The starting design is a 74-residue minibinder with three helices. Its target is a DUF1934 domain-containing protein from Bacillaceae, possibly just one domain of it. At the outset, the binder has no reliably predicted position on the target. All structures and outcomes here are a model's predictions, not laboratory measurements.

Target sequence: MKENRMPVDISIRTTIRDGKQREKHSMDASGEVLWRGGLMVLRFQEPREEEEARTTQTIQLRDGNLSVRRSGAIAMNQRFVEGIKTEGTYHSVYGPMAMETDTEKVNYEWNEEQGKGIITLVYVLTLQGSVTGTYNMKVTFEEVAQ

Starting design: ESEYDLLFKFLKAFKSGDKFKFSEKLNDDEIKKGFKILFKIYYAGDFLIFKNSDIFKELFKFLLDFLNEKKKKQ

Predicted complex (target, then binder):
């Protein structure tokens, strides 16, 4: 193959626990995955009806560390390193907000026979000094077949 | 009471009322909860449920400004 890139269907499921409250969020998108050496990149447009609300999400995995960048209507950078608190910024339309990510788990599995990847993240996110919850995020991407 | 029920209460109050009266009806805990709900929605990427993003942006700005003013007074 001349290119290490592949179109994929993407499913993101997030459970957020905040005290006794539990929230579930979901997103489905289409995009592509790219592998270059030890780097895996997953890139997609978040599903939006309006162009001014368009956001591109890029997920990168290298050496067991994962980063997420969102650009467009939402802009943020977030790094996930197991056992380490990392700093990030969420750029709202009204100014930057400090994020702190305390990552418990980063896991990635690729099934060659199925053309399917699964990313699992477990972390605590603090925004502007206030804990927003414990997040369990599962990102599934699967090769688009003809 | 679900998190979306609380959010819809905030939206109704924000759309229907004087912003001054709206802010007088909310205590600090309610404002913090509203802000967390909006942040989680924007952060978690559940965007298809928000067809009128302008009202949510206005509410988000209002809550953020209120929280920042509270921090300055402490």
């Amino acid at each position: 193959m001349k290119e290490n890139r592949m179109p994929v269907d993407i499913s993101i499921r997030t459970t957020i626990r905040d005290g006794k409250q539990r929230e579930k969020h979901s997103m489905d998108a289409s995009g592509e995955v790219l592998w270059r050496g030890g780097l895996m990149v997953l890139r997609f447009q978040e599903p939006r009806e309006e162009e001014e609300a368009r956001t591109t999400q890029t997920i990168q995995l290298r050496d067991g560390n994962l980063s997420v960048r969102r650009s467009g209507a939402i802009a943020m950078n977030q790094r996930f390193v197991e056992g380490i608190k990392t700093e990030g910024t969420y750029h709202s339309v009204y100014g930057p907000m400090a994020m702190e990510t305390d990552t418990e788990k980063v896991n990635y599995e690729w099934n060659e026979e199925q053309g399917k990847g699964i990313i699992t993240l477990v972390y605590v996110l603090t925004l502007q000094g206030s804990v927003t919850g414990t997040y369990n995020m599962k990102v599934t991407f699967e090769e688009v077949a003809q | 009471e679900s998190e979306y029920d609380l959010l819809f209460k905030f939206l109704k109050a924000f759309k229907s009322g004087d912003k001054f009266k709206f802010s007088e009806k909310l205590n600090d805990d309610e404002i913090k909860k509203g802000f967390k709900i909006l942040f989680k929605i924007y952060y978690a990427g559940d965007f298809l449920i928000f067809k009128n993003s302008d009202i949510f942006k206005e509410l988000f700005k209002f809550l953020l400004d209120f929280l920042n003013e509270k921090k300055k007074k402490q």

Each candidate is built on the best design so far, called the parent, and compared with it. Residues belong to the binder unless marked as the target's.

## Candidate 1: E3->S and I49->K

Where E3->S and I49->K are made, the binder's predicted affinity climbs, and a definite pose emerges. S3, in helix 1, just grazes target Q21, and K49, in a loop, lies at the edge of target K24. Such light contacts do not explain the gain. Both changes carry forward.

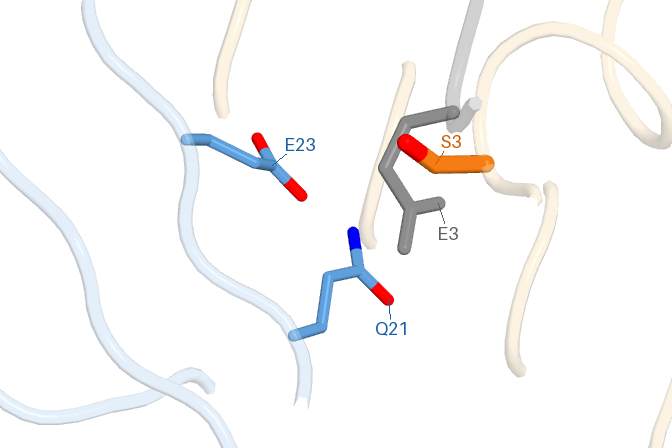
E3->S near target Q21 and E23, with the old side chain gray, the new one orange and target residues blue. Only one of the repeated predictions is pictured each time, with dashes for its possible hydrogen bonds; the discussion ignores those that don't recur across predictions.

## Candidate 2: D5->E and Y43->V

Following D5->E and Y43->V, the binder is predicted to bind far more weakly, with no dependable pose. D5, in helix 1, has no lasting target contact. Y43, in helix 2, packs against target M76, Q78, L125 and Y135, hydrogen-bonds to target Q78 and Y123, and bonds through its backbone to target R70. Valine lacks both the ring and the hydroxyl, making it the likelier cause. The parent stays.

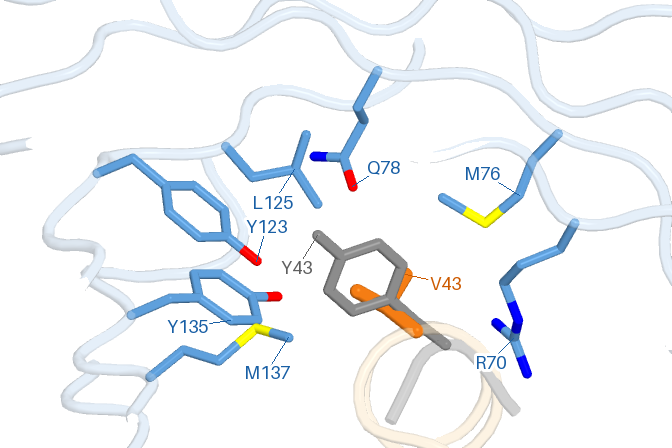
Y43->V among target R70, M76, Q78, Y123, L125 and Y135.

## Candidate 3: F39->H and E58->A

The prediction for F39->H and E58->A is impaired binding and an uncertain pose. In the parent, F39 of helix 2 rests against target Y90, L125, L127 and T132, while E58 of helix 3 only brushes target Y94. A smaller, polar histidine probably suits that largely hydrophobic patch poorly. Neither change is kept.

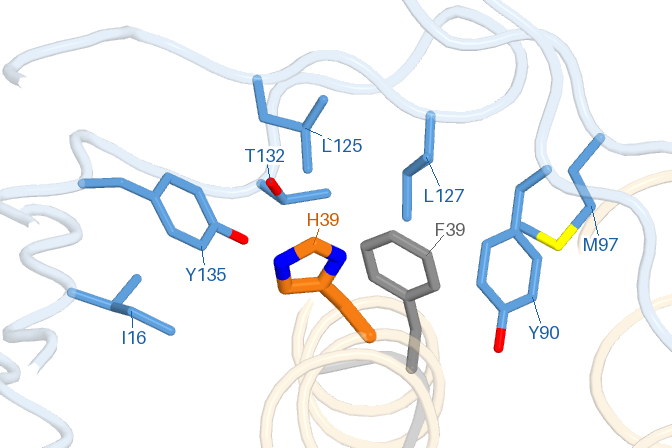
F39->H beside target Y90, L125, L127 and T132.

## Candidate 4: K40->Y and K51->V

With K40->Y and K51->V, predicted target engagement falls below the parent's, and the pose becomes unreliable. K40, in helix 2, forms salt bridges with target D18 and E23, packs on target I16 and T132, and hydrogen-bonds to the latter's backbone. Loop residue K51 hardly reaches target E49. Losing the charge at 40 is the more plausible cause. The parent stays.

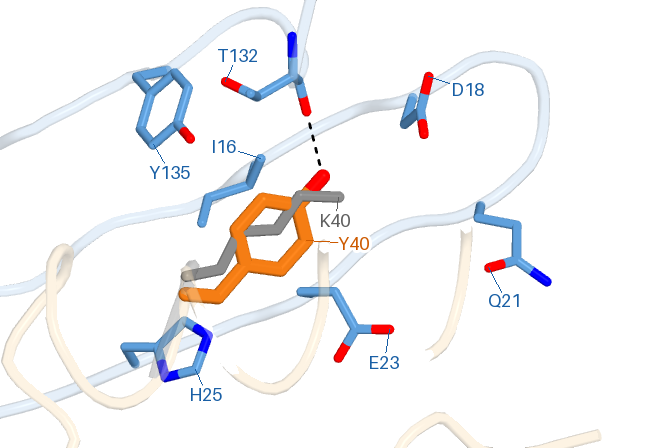
K40->Y with target I16, D18, E23 and T132.

## Candidate 5: I37->T and N52->K

Where I37->T and N52->K are made, predicted affinity is roughly preserved. Position 37, in helix 2, skims target E23 with either side chain, and loop position 52 stays out of steady contact. Elsewhere, K49 gains a hydrogen bond to target H25 while F35 leaves target M97. Both changed positions appear peripheral, and the parent stays.

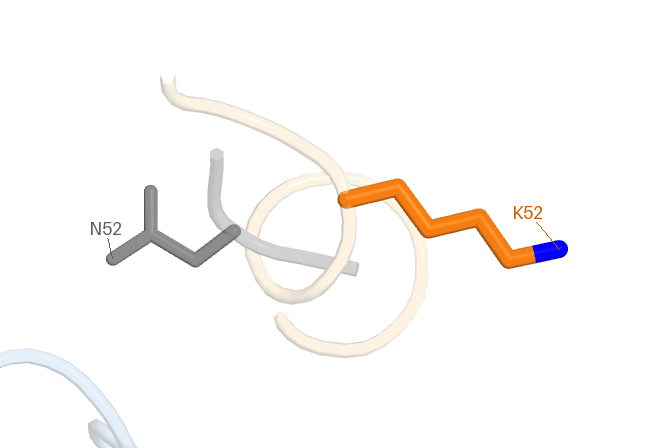
N52->K, with the old binder laid onto the new pose and no target residue close enough to draw.

## Candidate 6: K33->Y and Y43->H

Following K33->Y and Y43->H, the binder is expected to bind more weakly, and its placement is uncertain. K33, in helix 2, has only a glancing contact with target Q21, so suspicion falls on 43. Histidine offers a ring but probably cannot match tyrosine's reach to target Q78 and Y123. Both changes are dropped.

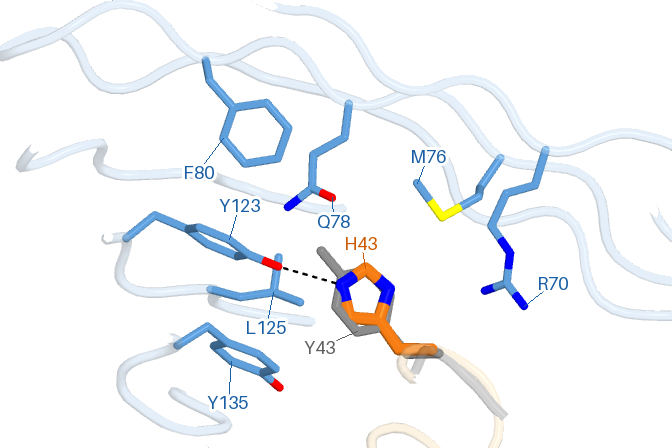
Y43->H among target M76, Q78, Y123, L125 and Y135.

## Candidate 7: K40->R and A44->N

The model reports essentially unaltered binding here for K40->R and A44->N. Arginine keeps the salt bridges to target D18 and E23 and the bond to the target T132 backbone, suggesting that either positive side chain can serve. N44, in helix 2, leans on target H25 as alanine does. Nearby, K36 trades a hydrogen bond to target S130 for a salt bridge to target D18. The parent stays.

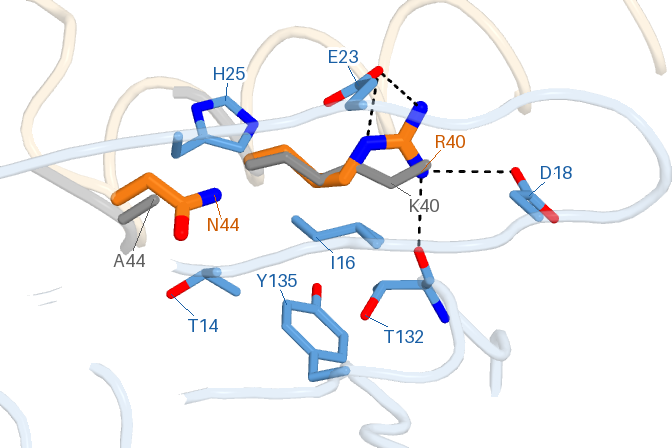
K40->R and A44->N near target I16, D18, E23, H25 and T132.

## Candidate 8: E1->M, S23->V, K40->R and F47->D

With E1->M, S23->V, K40->R and F47->D, predicted engagement is comparable to the parent's. Position 1 loses a faint contact with target Q21, loop position 23 still has no steady partner, and R40 again holds both salt bridges. In the loop after helix 2, F47 packs on target R48 and I74, whereas D47 makes no lasting contact. That packing may be dispensable, or offset by the new contacts of K36 and Y42. Nothing carries forward.

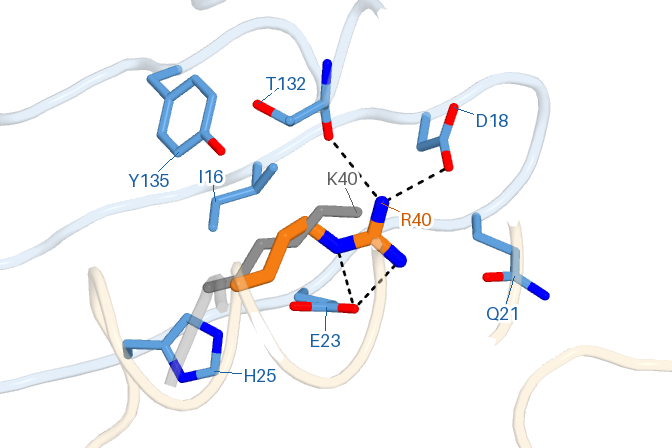
K40->R with target I16, D18, E23 and T132.

## Candidate 9: A44->T, D46->N, F47->D and L48->Y

Where A44->T, D46->N, F47->D and L48->Y are made, computed affinity rises. T44 and N46 maintain the packing on target H25, and N46 hydrogen-bonds to the target S26 backbone in place of aspartate's bond to target H25. This time D47 forms a salt bridge with target R48, and Y48 extends leucine's contact with target P47 to that same arginine. K49 also gains hydrogen bonds to target S26.

The loop seems to fit the target's strand and neighboring loop better, though no single change can take the credit. All four carry forward.

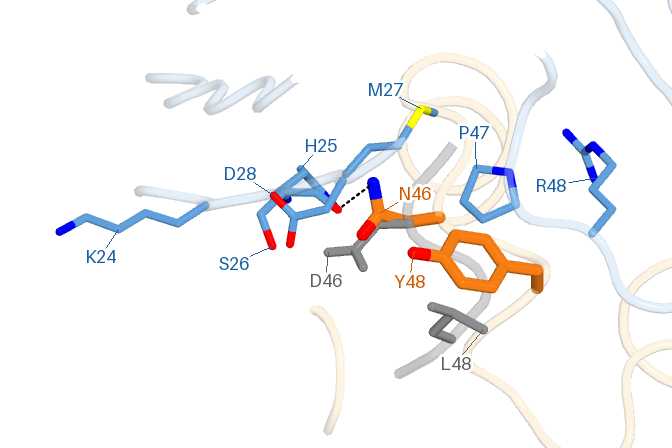
D46->N and L48->Y near target H25, S26, P47 and R48.

## Candidate 10: F39->L and Y43->L

Following F39->L and Y43->L, predicted binding is much weaker, and the model cannot place the binder reliably. Both rings normally press on target L125 and its neighbors. Leucine remains hydrophobic but offers neither a flat face nor a hydroxyl, so shape and hydrogen bonding probably matter too. The two effects cannot be separated, and the parent stays.

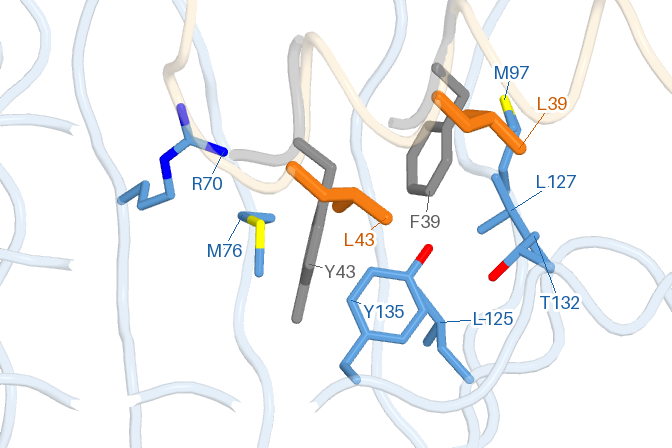
Y43->L and F39->L beside target R70, M76, L125, L127 and Y135.

## Candidate 11: F8->E and I41->F

The prediction for F8->E and I41->F is improved binding. Position 8, in helix 1, has no steady target contact either way. In helix 2, I41 scarcely reaches target H25, whereas F41 packs against it, and Y43 picks up target M99. A broader ring against the histidine is a reasonable explanation, although an indirect contribution from E8 is possible. Both carry forward.

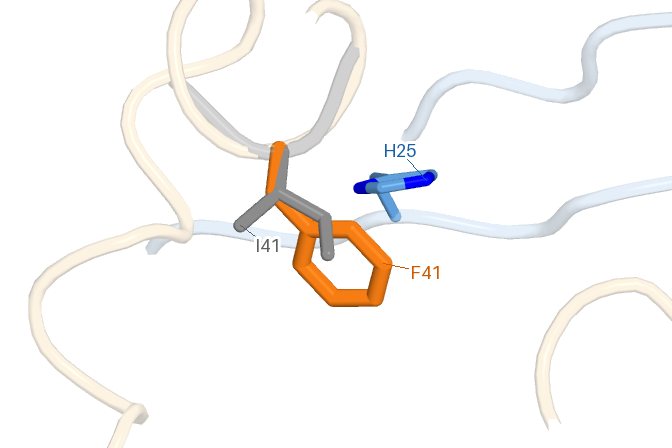
I41->F beside target H25.

## Candidate 12: Y4->K, Y42->L and N68->Q

With Y4->K, Y42->L and N68->Q, predicted engagement is reduced. Position 4, in helix 1, loses its marginal contact with target K24. Position 42, in helix 2, keeps its backbone hydrogen bond to target R70, and 68, in helix 3, has no stable contact before or after. Elsewhere, K36, F39 and N46 lose contacts with target S130, M97 and H25, respectively. The contacts point to no single cause, and the parent stays.

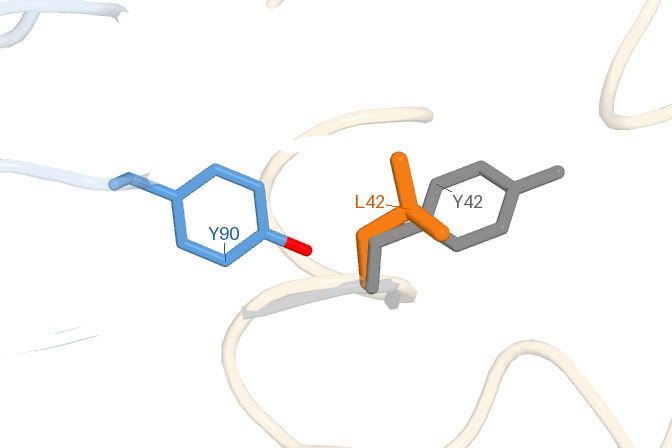
Y42->L near target Y90.

## Candidate 13: L26->F, K33->R and K57->L

Where L26->F, K33->R and K57->L are made, modelled affinity climbs. Neither F26, in a loop, nor R33 holds a steady target contact. In helix 3, K57's backbone hydrogen bond to target Y94 gives way to L57 packing on target V93 and Y94. Leucine plausibly suits this hydrophobic loop, but its effect is not isolated. All three carry forward.

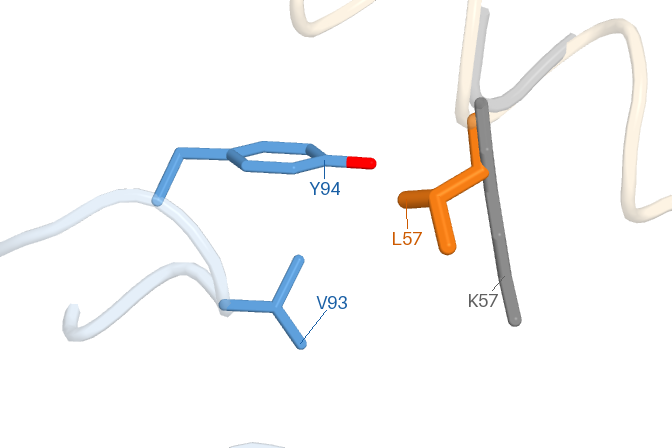
K57->L beside target V93 and Y94.

## Candidate 14: F39->Y and G45->F

Following F39->Y and G45->F, the binder is predicted to bind far more weakly and has no trustworthy pose. Tyrosine adds a hydroxyl where F39 meets target Y90, M97, L125, L127 and T132. Loop residue G45 lies close to target M27, E46, R48 and R70, where a large ring may not fit. Either change could be responsible, and the parent stays.

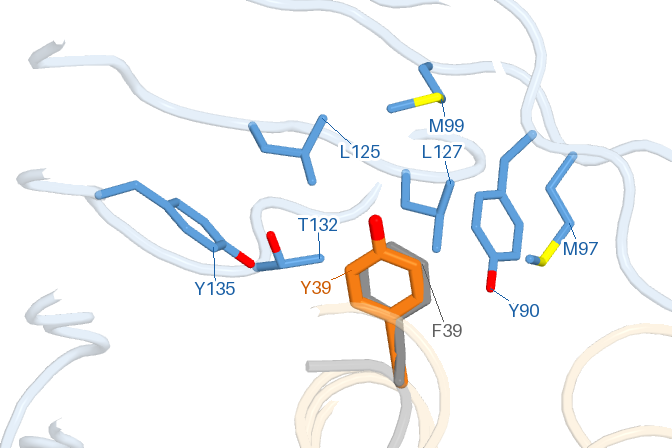
F39->Y among target Y90, M97, L125, L127 and T132.

## Candidate 15: K40->R and Y42->L

For K40->R and Y42->L, the model predicts improved binding. R40 retains the salt bridges and shifts some packing from target T132 to target D18, while L42 preserves the backbone bond to target R70. S3 gains hydrogen bonds to target Q21 and E23. Each change has already appeared in candidates that did not improve, so the benefit probably depends on the combination or on this parent. Both carry forward.

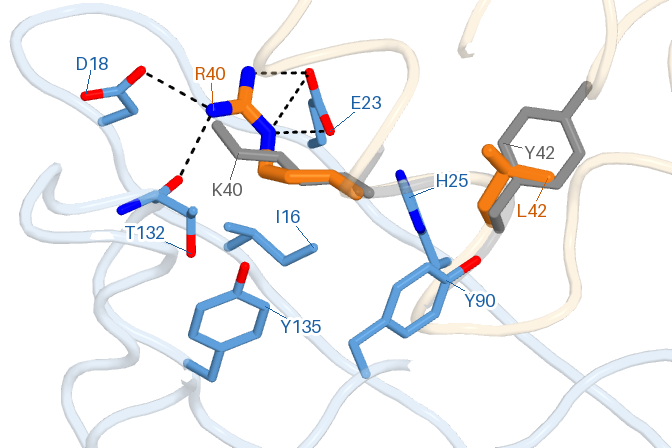
K40->R and Y42->L near target I16, D18, E23, Y90 and T132.

## Candidate 16: G17->F and R40->Y

With G17->F and R40->Y, computed engagement drops below the parent's. Loop position 17 makes no steady contact with either residue. Y40 still packs on target I16 and bonds to the target T132 backbone, but the salt bridges to target D18 and E23 vanish. As in candidate 4, this suggests that packing cannot replace the positive charge. The parent stays.

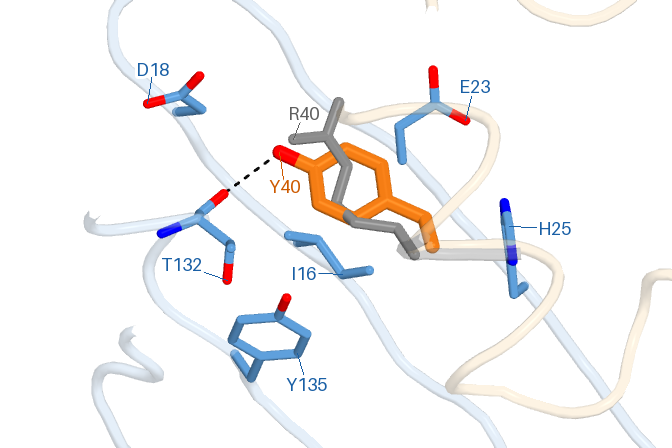
R40->Y with target I16, D18, E23 and T132.

## Candidate 17: E1->K, S2->N and R40->K

Where E1->K, S2->N and R40->K are made, predicted affinity slips. K40 keeps both salt bridges, but the N-terminus lets go of target Q21: the E1 backbone bond, the light touch of S2 and the S3 hydrogen bond all disappear. That may explain the decline, though a preference for arginine in this parent is also possible. None is kept.

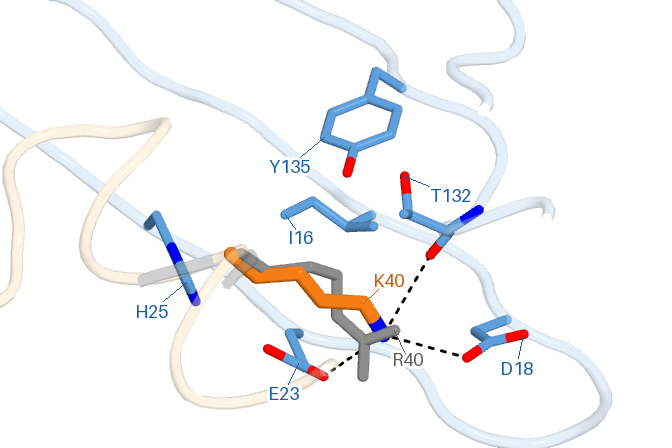
R40->K with target I16, D18, E23 and T132.

## Candidate 18: L64->F and N68->Q

Following L64->F and N68->Q, the binder is expected to bind about as strongly as before. In helix 3, F64 covers target Y94 and M97 just as leucine does, and Q68 finds no steady partner. The larger ring appears tolerated but unrewarded, so the parent stays.

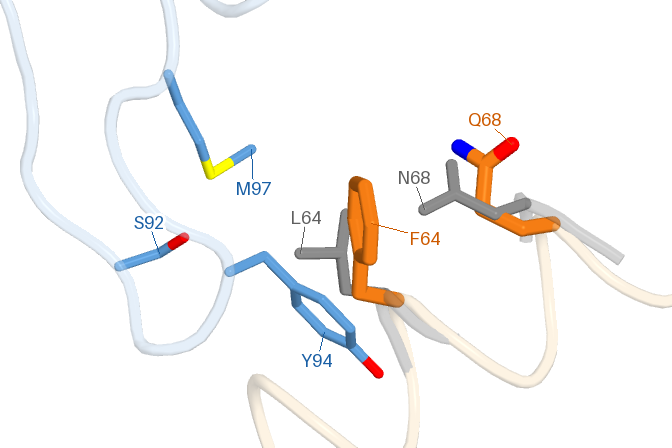
L64->F and N68->Q near target S92, Y94 and M97.

## The resulting design

Candidate 15 is the best overall, combining its own changes with those of candidates 1, 9, 11 and 13. It is predicted to bind far better than the starting design, with a confidently modelled interface.

Final design: ESSYDLLEKFLKAFKSGDKFKFSEKFNDDEIKRGFKILFRFLYTGNDYKFKNSDIFLELFKFLLDFLNEKKKKQ

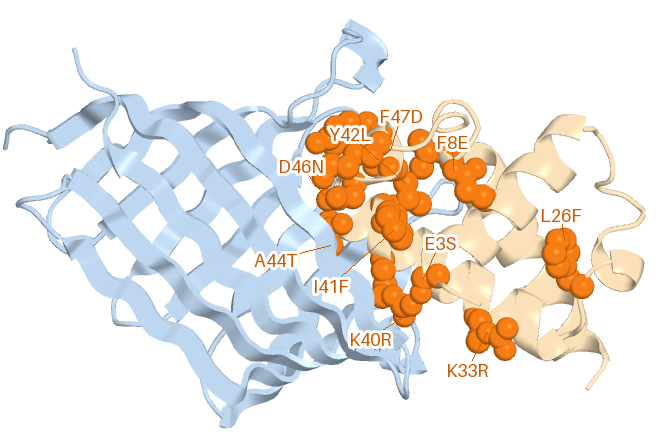
The whole final complex, with the target pale blue, the binder pale orange and side chains that differ from the start as orange spheres.

## What this target wants

The predictions favor an interface centered on helix 2, lying against the target's strands. F39 supplies a nonpolar ring for target Y90, L125 and L127. Y43 packs among target M76, L125 and Y135 and hydrogen-bonds to target Q78 and Y123. Position 40 favors a long, positive side chain for target D18 and E23, supported by K36. The backbone at 42 and 43 meets target R70.

Around this core, the favored design has F41 and T44 on target H25, N46 and K49 bonding to target S26, D47 paired with target R48, and Y48 on target P47. E1 and the small, polar S3 hold target Q21. Helix 3 covers the target's Y90 to M97 stretch with F60, K61, L64 and D65, although the L57 contact from candidate 13 is not evident in the final model.

The predictions argue against replacing F39 or Y43, since every candidate that does so loses its pose, and against removing the charge at 40. Bulk at G45 and changes to the first two residues also deserve caution. Because changes always come in groups, each of these preferences is an inference about predicted binding.